User: An asparagine near the end of a helix marks this site on a DUF1659 domain-containing protein from Clostridium. My binder is an antibody Fv.

Target: MAISSIKTSSSVLLTYKDGVNSKGEAIYKNQRFSKIKVVAKDEDVYSIAGAMANLLMNDVTEITREDKSKLIEA

Starting design: VH: QVQLQQPGTELVKPGASVKLSCKASGYTSTSDAVHWVKQRPGQGLEWIGHIISLLGFINYNEKFKRMATLTVDKSSSTAYMQLSSLTSEDSAVYYCARIIYRNGGLIDYWGQGTSVTVSS VL: EIQMTQTTSSLSASLGDRVTISCRASQDIRSRLNWYQQKPDGTVKLLIYYAYFLQSGVPSRFSGSGSGTDYSLTISNLEQEDIATYFCQQRYSGLSTFGGGTKLEIK

This is the structural model for those sequences.
């Protein structure tokens, strides 16, 4: 039995610091951009995300690519 | 190592234009923002504007919008700021700073500054 | 535009002292504030980003604090190399602005 996957959507998640709590620890929040072409190379996604961090002036600490795939029986 | 090269000095006549350069070496990112900052002698730092060439965004401090023009030449990793219609009030050191996303965050790199002297 | 105010323009202290430099924003900037050091030769270096976090390579004697509109840079155990002018910068708005600077001298 051969199982294959079909990538159906891609998005990028920017994790950024948005304040501190009463103990001085960073509070993290996320911003998602959902309209990433599934065939986009990770290098290009990373470059666009870095530029968006600069544009939004958020202190982005992590860039995550999220891909959703449908699993099918071939 | 990231290094930003700026010319040390520029002498300009009143009413003329000058084009200041900021060349990066040691690391080049297509996602960086290039900021320009003015400092008059004995004064503080004043933000002029930034360019994020990958996204095609340019933003200016309103004070400088009519005299400053920011561009980037990606092939040479060089950013430019053109200042037009210069007066003696524009005599200052002009810094470039590149903000690069790397190592899990936005990191600032600063040039040494270009001293512009506007004199007759 | 967001104005950044450093009311102390000049500060004298002795080696080993603990000094605090203040910065006030004209509106809440949600801790999106940087501190920069400018040495007498003109060299500018980021010390603190997001009000609290040390930039890589910055000695731990530097620390940042504050929230809302009021922020501080603290230098403990002052050393000769800390002679510089210190600027705060808000990174909340796209029209970024700097404070007027605080010049630190060792007496």
């Amino acid at each position: 039995m051969a199982i294959s996957s079909i990538k159906t959507s891609s998005s990028v998640l920017l994790t950024y610091k948005d304040g501190v709590n009463s103990k001085g620890e960073a509070i993290y929040k996320n911003q998602r951009f959902s309209k990433i072409k599934v065939v986009a190379k990770d290098e290009d996604v990373y470059s666009i995300a870095g530029a968006m961090a600069n544009l939004l002036m958020n202190d982005v600490t992590e860039i995550t690519r999220e891909d959703k795939s449908k699993l099918i029986e071939a | 190592q990231v290094q930003l090269q700026q010319p040390g000095t520029e002498l300009v006549k009143p009413g003329a234009s000058v084009k200041l350069s900021c060349k990066a070496s040691g690391y080049t990112s297509t996602s960086d923002a290039v900021h320009w900052v003015k400092q008059r002698p004995g004064q503080g730092l004043e933000w002029i504007g930034h360019i994020i060439s990958l996204l095609g965004f340019i933003n200016y401090n309103e004070k400088f919008k009519r005299m400053a023009t920011l561009t980037v030449d990606k092939s040479s990793s060089t950013a430019y700021m053109q200042l037009s219609s210069l007066t003696s009030e524009d005599s200052a050191v002009y810094y470039c700073a590149r903000i690069i996303y790397r190592n899990g965050g936005l990191i600032d790199y600063w040039g040494q500054g270009t001293s512009v002297t506007v004199s007759s | 535009e967001i104005q950044m105010t450093q009311t102390t323009s000049s500060l004298s202290a002795s080696l080993g002292d603990r000094v605090t430099i203040s910065c006030r924003a004209s509106q809440d900037i949600r801790s999106r504030l940087n501190w920069y050091q400018q040495k007498p030769d003109g060299t500018v270096k980021l010390l603190i980003y997001y009000a609290y976090f040390l930039q890589s390579g910055v000695p731990s004697r530097f620390s940042g604090s504050g929230s809302g509109t009021d922020y501080s840079l603290t230098i403990s155990n002052l050393e000769q190399e800390d002679i510089a002018t210190y600027f705060c910068q808000q990174r909340y708005s796209g029209l970024s602005t700097f404070g007027g600077g605080t010049k630190l001298e060792i007496k």

How do they meet?

Model: That asparagine, N54, touches all three heavy-chain CDR loops, while the light chain meets K17 to V20 and M57 to D59. Binder residues carry H: or L:, target residues have no prefix, and numbering is sequential along each chain. Every structure and binding verdict here is computed, not measured. Each round is compared with the reference, the best design so far.

User: Does H:Y101->I + L:F53->V + L:R91->K make the binder stick better?

Model: No, predicted binding is far worse. In the reference, H:Y101 in CDR-H3 lies against Y46, G50, V60 and I63 and hydrogen-bonds to the E62 backbone, while L:F53 meets K17 and L:R91 meets M57. The variant has no reliable pose. Losing tyrosine's ring and hydroxyl may hurt, but no mutation is isolated.

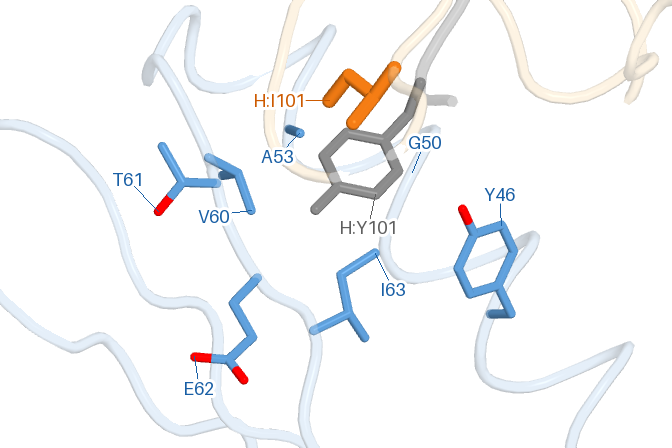
H:Y101->I overlaid on the reference pose near Y46, V60 and I63, with the old side chain gray, the new one orange and target residues blue. Dashes in these pictures mark polar contacts in a single prediction; the text counts only contacts that most of the models share.

User: What is your verdict on H:I52->V + H:G104->T + L:S93->I: help, hindrance or neither?

Model: A predicted hindrance. H:I52 in CDR-H2 covers A51, N54 and L55, whereas H:G104 only grazes V60 and T61, and L:S93 grazes M57. Valine may cover the helix less fully, though the new contacts cannot be assigned.

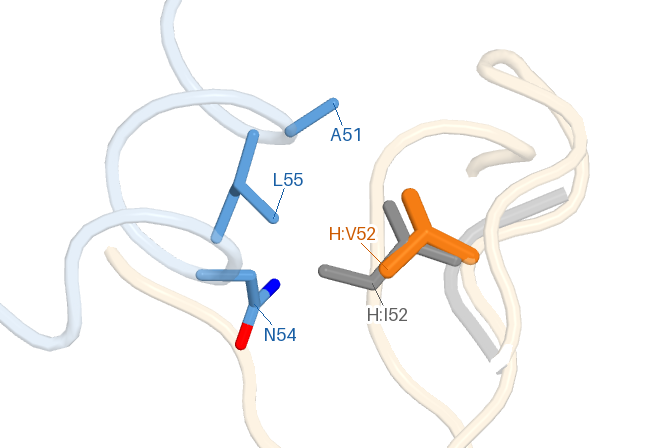
H:I52->V overlaid on the reference pose beside A51, N54 and L55.

User: Tell me what H:S31->Y does to affinity.

Model: It lowers predicted affinity sharply. This CDR-H1 serine nestles against S47, G50 and A51, and its backbone hydrogen-bonds to N54. The variant cannot be placed confidently, which suggests that so close an approach leaves no room for a ring.

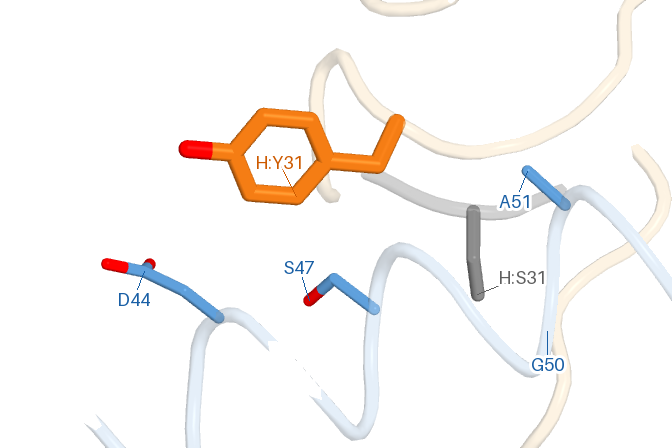
H:S31->Y with D44, S47, G50 and A51.

User: Would ordering H:A33->P + H:L106->I give me a better binder?

Model: No, a worse one is predicted. H:A33 in CDR-H1 touches N54, and H:L106 in CDR-H3 touches A53. No dependable arrangement emerges afterward. Proline constrains the backbone and isoleucine branches close to it, so either could upset the fit.

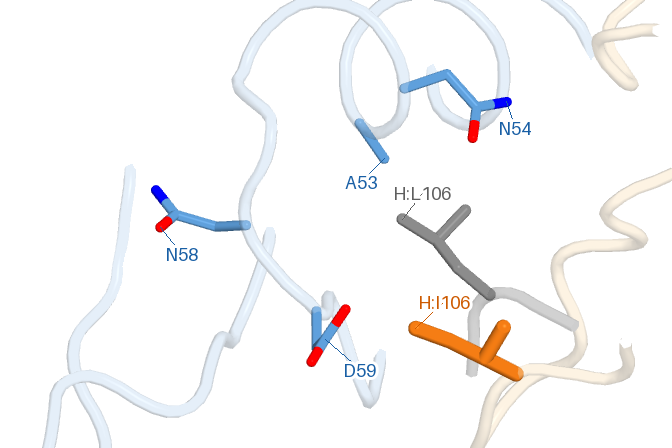
H:L106->I with A53, N54, N58 and D59.

User: Would one anticipate H:A33->H + H:G104->R + H:L106->Y binding less well than the reference?

Model: Yes, much weaker binding is expected. The original residues sit by N54, by V60 and T61, and by A53, respectively. Every replacement is larger, so crowding is plausible, although there is no trustworthy pose to confirm it.

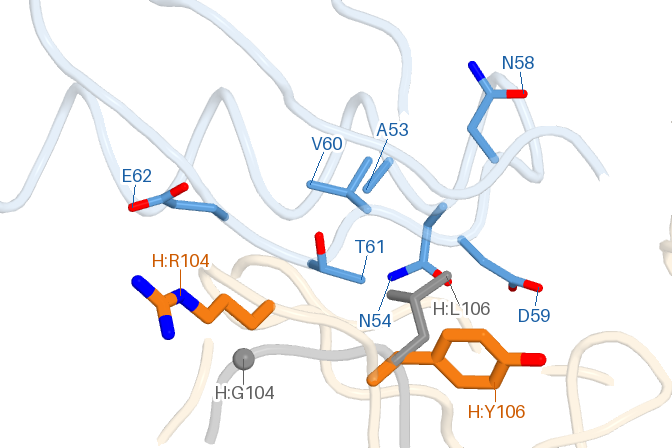
H:L106->Y + H:G104->R overlaid on the reference pose near A53, N54, V60 and T61.

User: Does H:S31->V + H:I52->R + H:F57->Y improve the grip?

Model: No, modelled binding is far worse. H:S31 and H:I52 both meet A51 and N54, and H:F57 in CDR-H2 rests on target L55. The variant's placement is uncertain. Arginine may bring charge onto a largely nonpolar patch, and valine may crowd the helix.

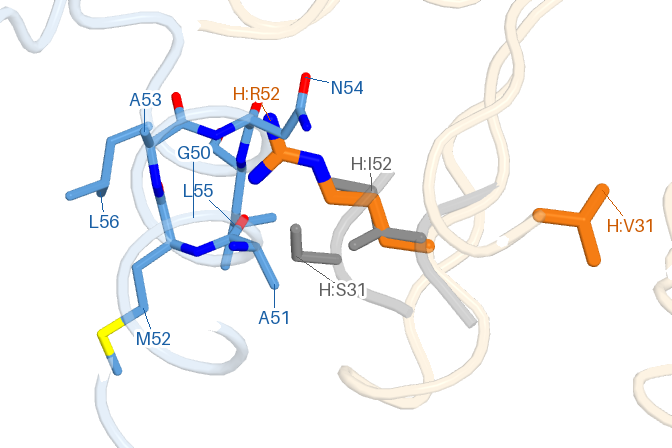
H:S31->V + H:I52->R overlaid on the reference pose near G50, A51, N54 and L55.

User: Is H:S31->T + L:Y52->E + L:G94->N a help, a hindrance or neither?

Model: A large hindrance in the prediction, which yields no convincing pose. Threonine adds bulk where H:S31 hugs the helix, glutamate removes the CDR-L2 ring lying on V20, and asparagine replaces a CDR-L3 glycine that skims M57. Enlarging H:S31 again accompanies a loss, but the other mutations could contribute.

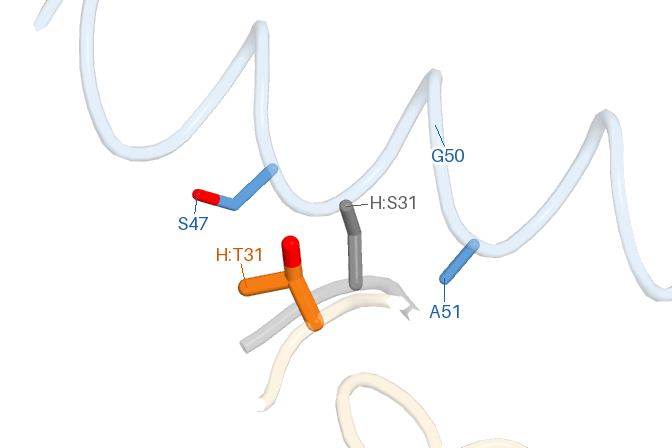
H:S31->T overlaid on the reference pose beside S47, G50 and A51.

User: What does H:L54->I + H:I99->K + H:L106->N do to affinity?

Model: It leaves predicted affinity about unchanged, so the starting design remains the reference. In CDR-H3, H:K99 keeps the N54 contacts and adds a hydrogen bond to the L56 backbone. H:N106 trades A53 for contact with D59 and hydrogen bonds to N54 and the V60 backbone. However, H:I54 in CDR-H2 loses A51, and the salt bridge from L:R30 to D18 disappears. Gains and losses may cancel.

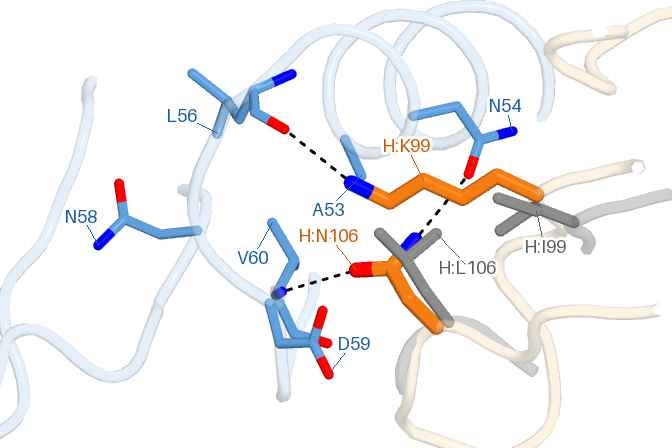
H:L106->N + H:I99->K with N54, L56, D59 and V60.

User: Would H:L55->T be a better binder to order?

Model: No, it is predicted to be worse. This CDR-H2 leucine covers the target's nonpolar A51, M52 and L55. Threonine's contacts are unresolved, but a shorter, more polar side chain probably suits that patch poorly.

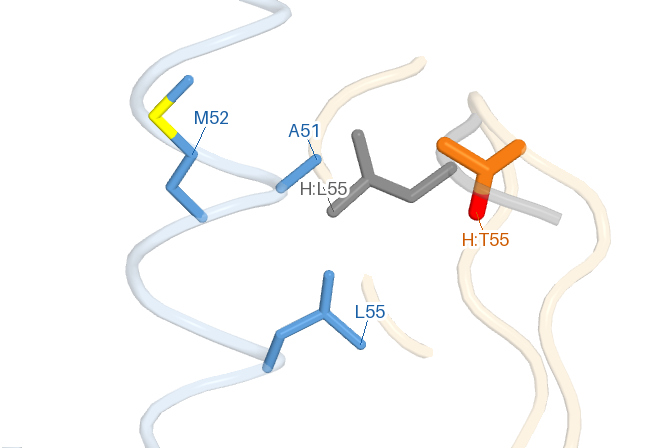
H:L55->T with target A51, M52 and L55.

User: Should I expect weaker binding from H:L54->H + H:G104->H + L:F53->L?

Model: Yes, weaker binding is expected. H:L54 lies on S47, I48 and A51, H:G104 brushes V60 and T61, and L:F53 meets K17. Histidine may replace leucine's nonpolar packing poorly, but without a secure pose the cause stays open.

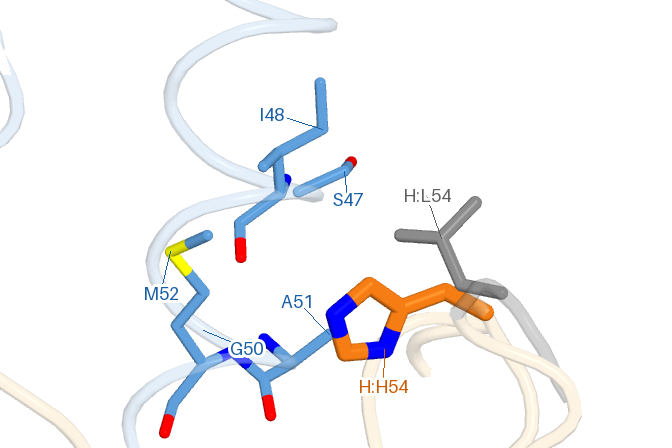
H:L54->H overlaid on the reference pose near S47, I48 and A51.

User: Does H:I99->K alone make the binder stick better?

Model: Yes, predicted binding improves, and this becomes the reference. Lysine keeps the backbone hydrogen bond to N54 but loses isoleucine's packing there. Elsewhere, H:Y101 gains T61, L:Y50 gains N58 and L:F53 gains V20, while H:S31 loses its bond to N54 and L:R30 its salt bridge to D18. The mutation earns the credit, but these mixed shifts do not clearly explain why.

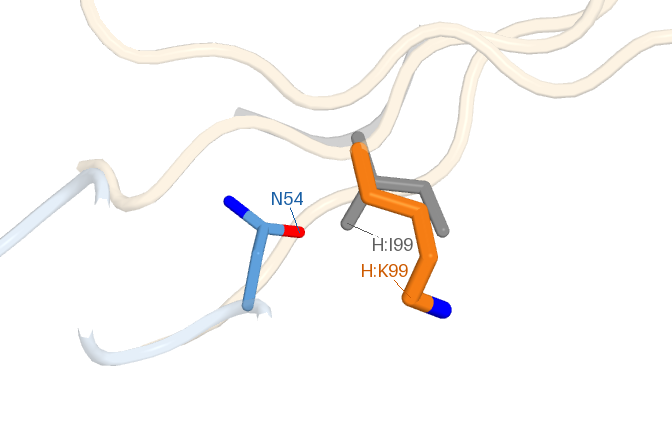
H:I99->K beside N54.

User: Your verdict on H:L106->Q + L:R91->K: help, hindrance or neither?

Model: A predicted help, and both are carried forward. Where leucine only rests against A53 and N54, H:Q106 keeps A53 and hydrogen-bonds to N54 and the V60 backbone. H:K99 gains a salt bridge to D59, though it loses its backbone bond to N54. In CDR-L3, L:K91 grazes M57 just as arginine does. The amide seems the likelier contributor, but neither mutation is tested alone.

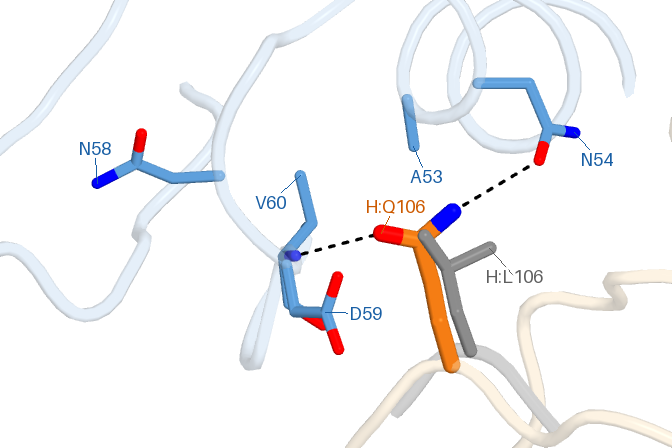
H:L106->Q with A53, N54, D59 and V60.

User: Tell me how H:I107->M + H:D108->Y + L:Y49->V affects affinity.

Model: It raises predicted affinity, and all three join the reference. In CDR-H3, H:D108 has no steady target contact, whereas H:Y108 lies against D59 and hydrogen-bonds to it. Framework residue L:Y49 gives up a hydrogen bond to K17 and packing on D59, its replacement only brushing M57 and D59. H:M107, like isoleucine, makes no lasting contact. Perhaps one tyrosine takes over D59 from the other, and removing an acid may also help, but the effects cannot be separated.

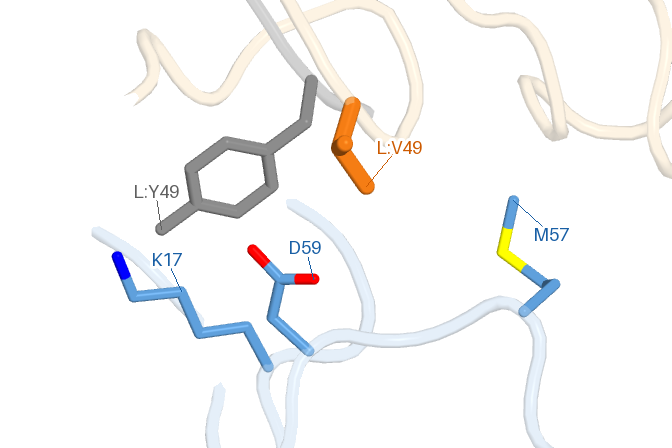
L:Y49->V with K17, M57 and D59.

User: Would ordering H:L55->I + H:K99->R + H:Y101->R improve on what I have now?

Model: No, it gives a worse predicted binder. H:I55 keeps A51 but exchanges M52 for target L55. H:R99 adds a salt bridge to D59. H:R101 still reaches Y46 and I63, but swaps packing on V60 for a hydrogen bond to its backbone and loses the backbone bond to N54. The lost ring or altered helix packing may outweigh the new polar contacts.

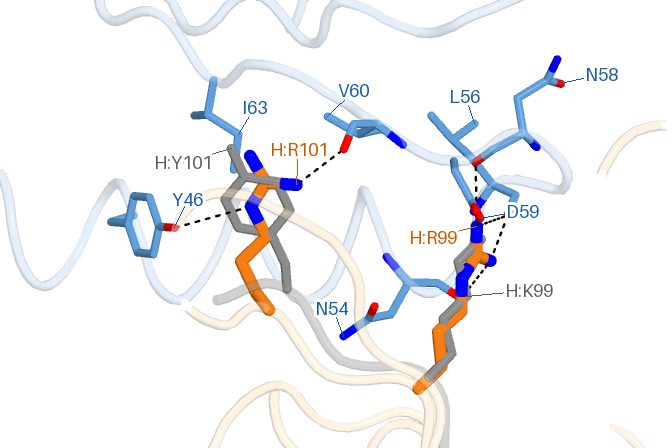
H:Y101->R + H:K99->R with Y46, N54, D59, V60 and I63.

User: Would one anticipate H:Q106->D binding less well than the reference?

Model: Yes, weaker binding is predicted. Glutamine touches A53, D59 and V60 and hydrogen-bonds to N54. Aspartate loses these contacts and puts a negative charge near D59, which also loses its hydrogen bond from L:Q55. Repulsion is a likely cause, since similarly sized asparagine does reach N54 and V60 in the earlier combination.

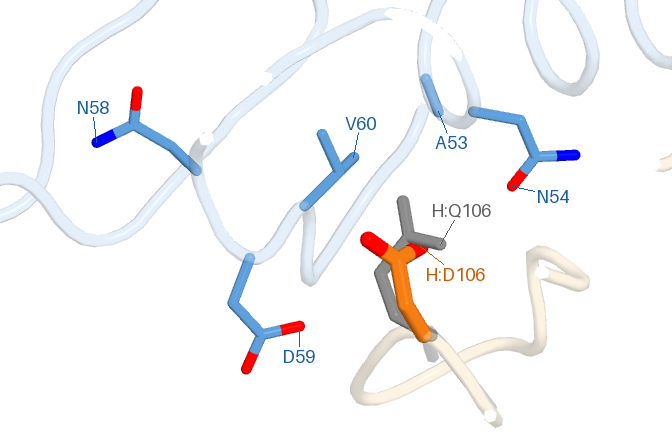
H:Q106->D with A53, N54, D59 and V60.

User: Does H:A33->L + H:R102->P + L:F53->R tighten binding?

Model: No, computed binding is far worse. In the reference, H:A33 meets N54, H:R102 in CDR-H3 skims Y46, and L:F53 spreads across K17, G19, V20 and A26. The variant has no credible pose. Crowding at N54, a constrained loop and positive charge near K17 are all possible causes.

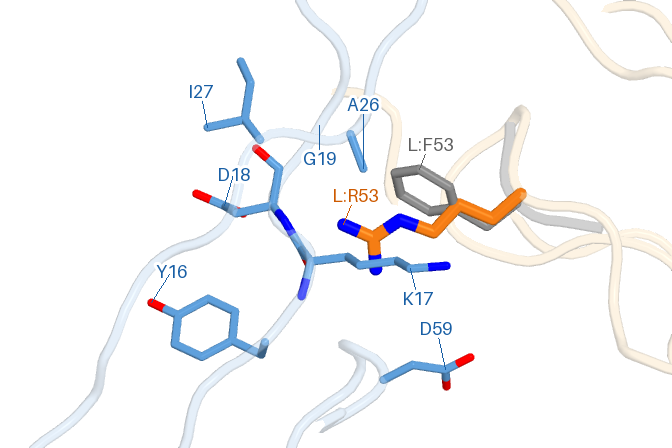
L:F53->R overlaid on the reference pose near K17, G19 and A26.

User: Is H:S53->A + H:N103->R a help, a hindrance or neither?

Model: Neither, really, in the prediction, so the reference stands. Neither serine nor alanine at that CDR-H2 position holds a target contact, and H:R103 in CDR-H3 only brushes Y46, as asparagine does. Their peripheral placement probably explains the tolerance.

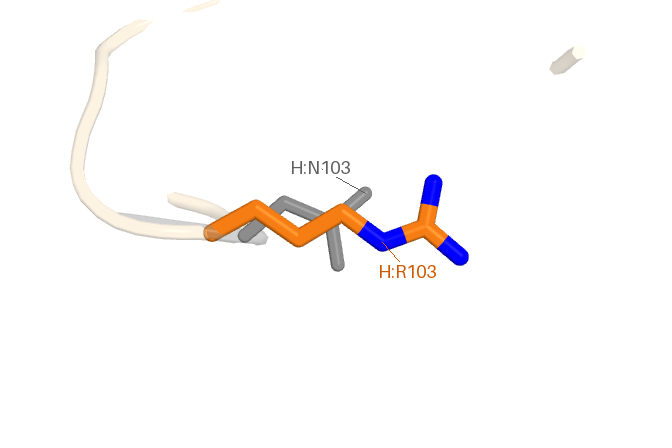
H:N103->R, with no target residue close enough to be drawn.

User: Which design is best overall?

Model: The best predicted binder is: VH: QVQLQQPGTELVKPGASVKLSCKASGYTSTSDAVHWVKQRPGQGLEWIGHIISLLGFINYNEKFKRMATLTVDKSSSTAYMQLSSLTSEDSAVYYCARKIYRNGGQMYYWGQGTSVTVSS VL: EIQMTQTTSSLSASLGDRVTISCRASQDIRSRLNWYQQKPDGTVKLLIVYAYFLQSGVPSRFSGSGSGTDYSLTISNLEQEDIATYFCQQKYSGLSTFGGGTKLEIK

It carries H:I99->K + H:L106->Q + H:I107->M + H:D108->Y + L:Y49->V + L:R91->K. Its predicted binding is far better than the starting design's, with moderate confidence in the modelled interface.

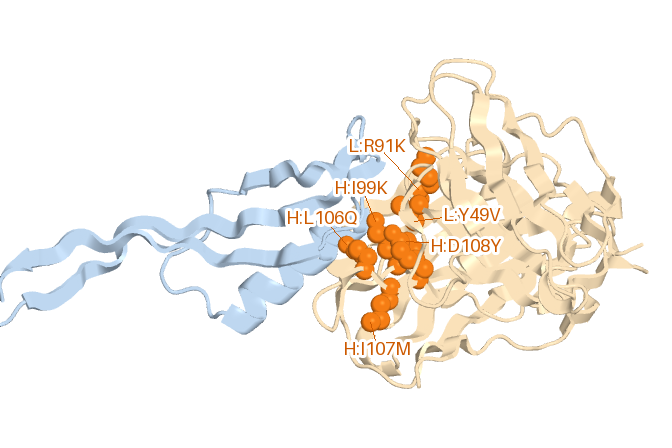
The whole final complex, with the target pale blue, the binder pale orange and side chains that differ from the start as orange spheres.

User: What does this target want from a binder?

Model: Along the helix, the predictions favor small residues at H:S31 and H:A33, nonpolar coverage from H:I52, H:L54, H:L55 and H:F57, and the H:Y101 ring across Y46, V60 and I63. On the strand side, the favored design keeps the aromatics L:Y50, L:Y52 and L:F53, with L:R32 pairing with D18. Much of this rests on contacts and combined mutations.

Around N54 and the loop through V60, the predictions favor hydrogen-bonding side chains that are neutral or positive: H:K99, which helps alone, and H:Q106 and H:Y108, each introduced in a favorable combination. They argue most directly against a bulky ring replacing H:S31, a short polar residue replacing H:L55, and an acid replacing H:Q106 beside D59.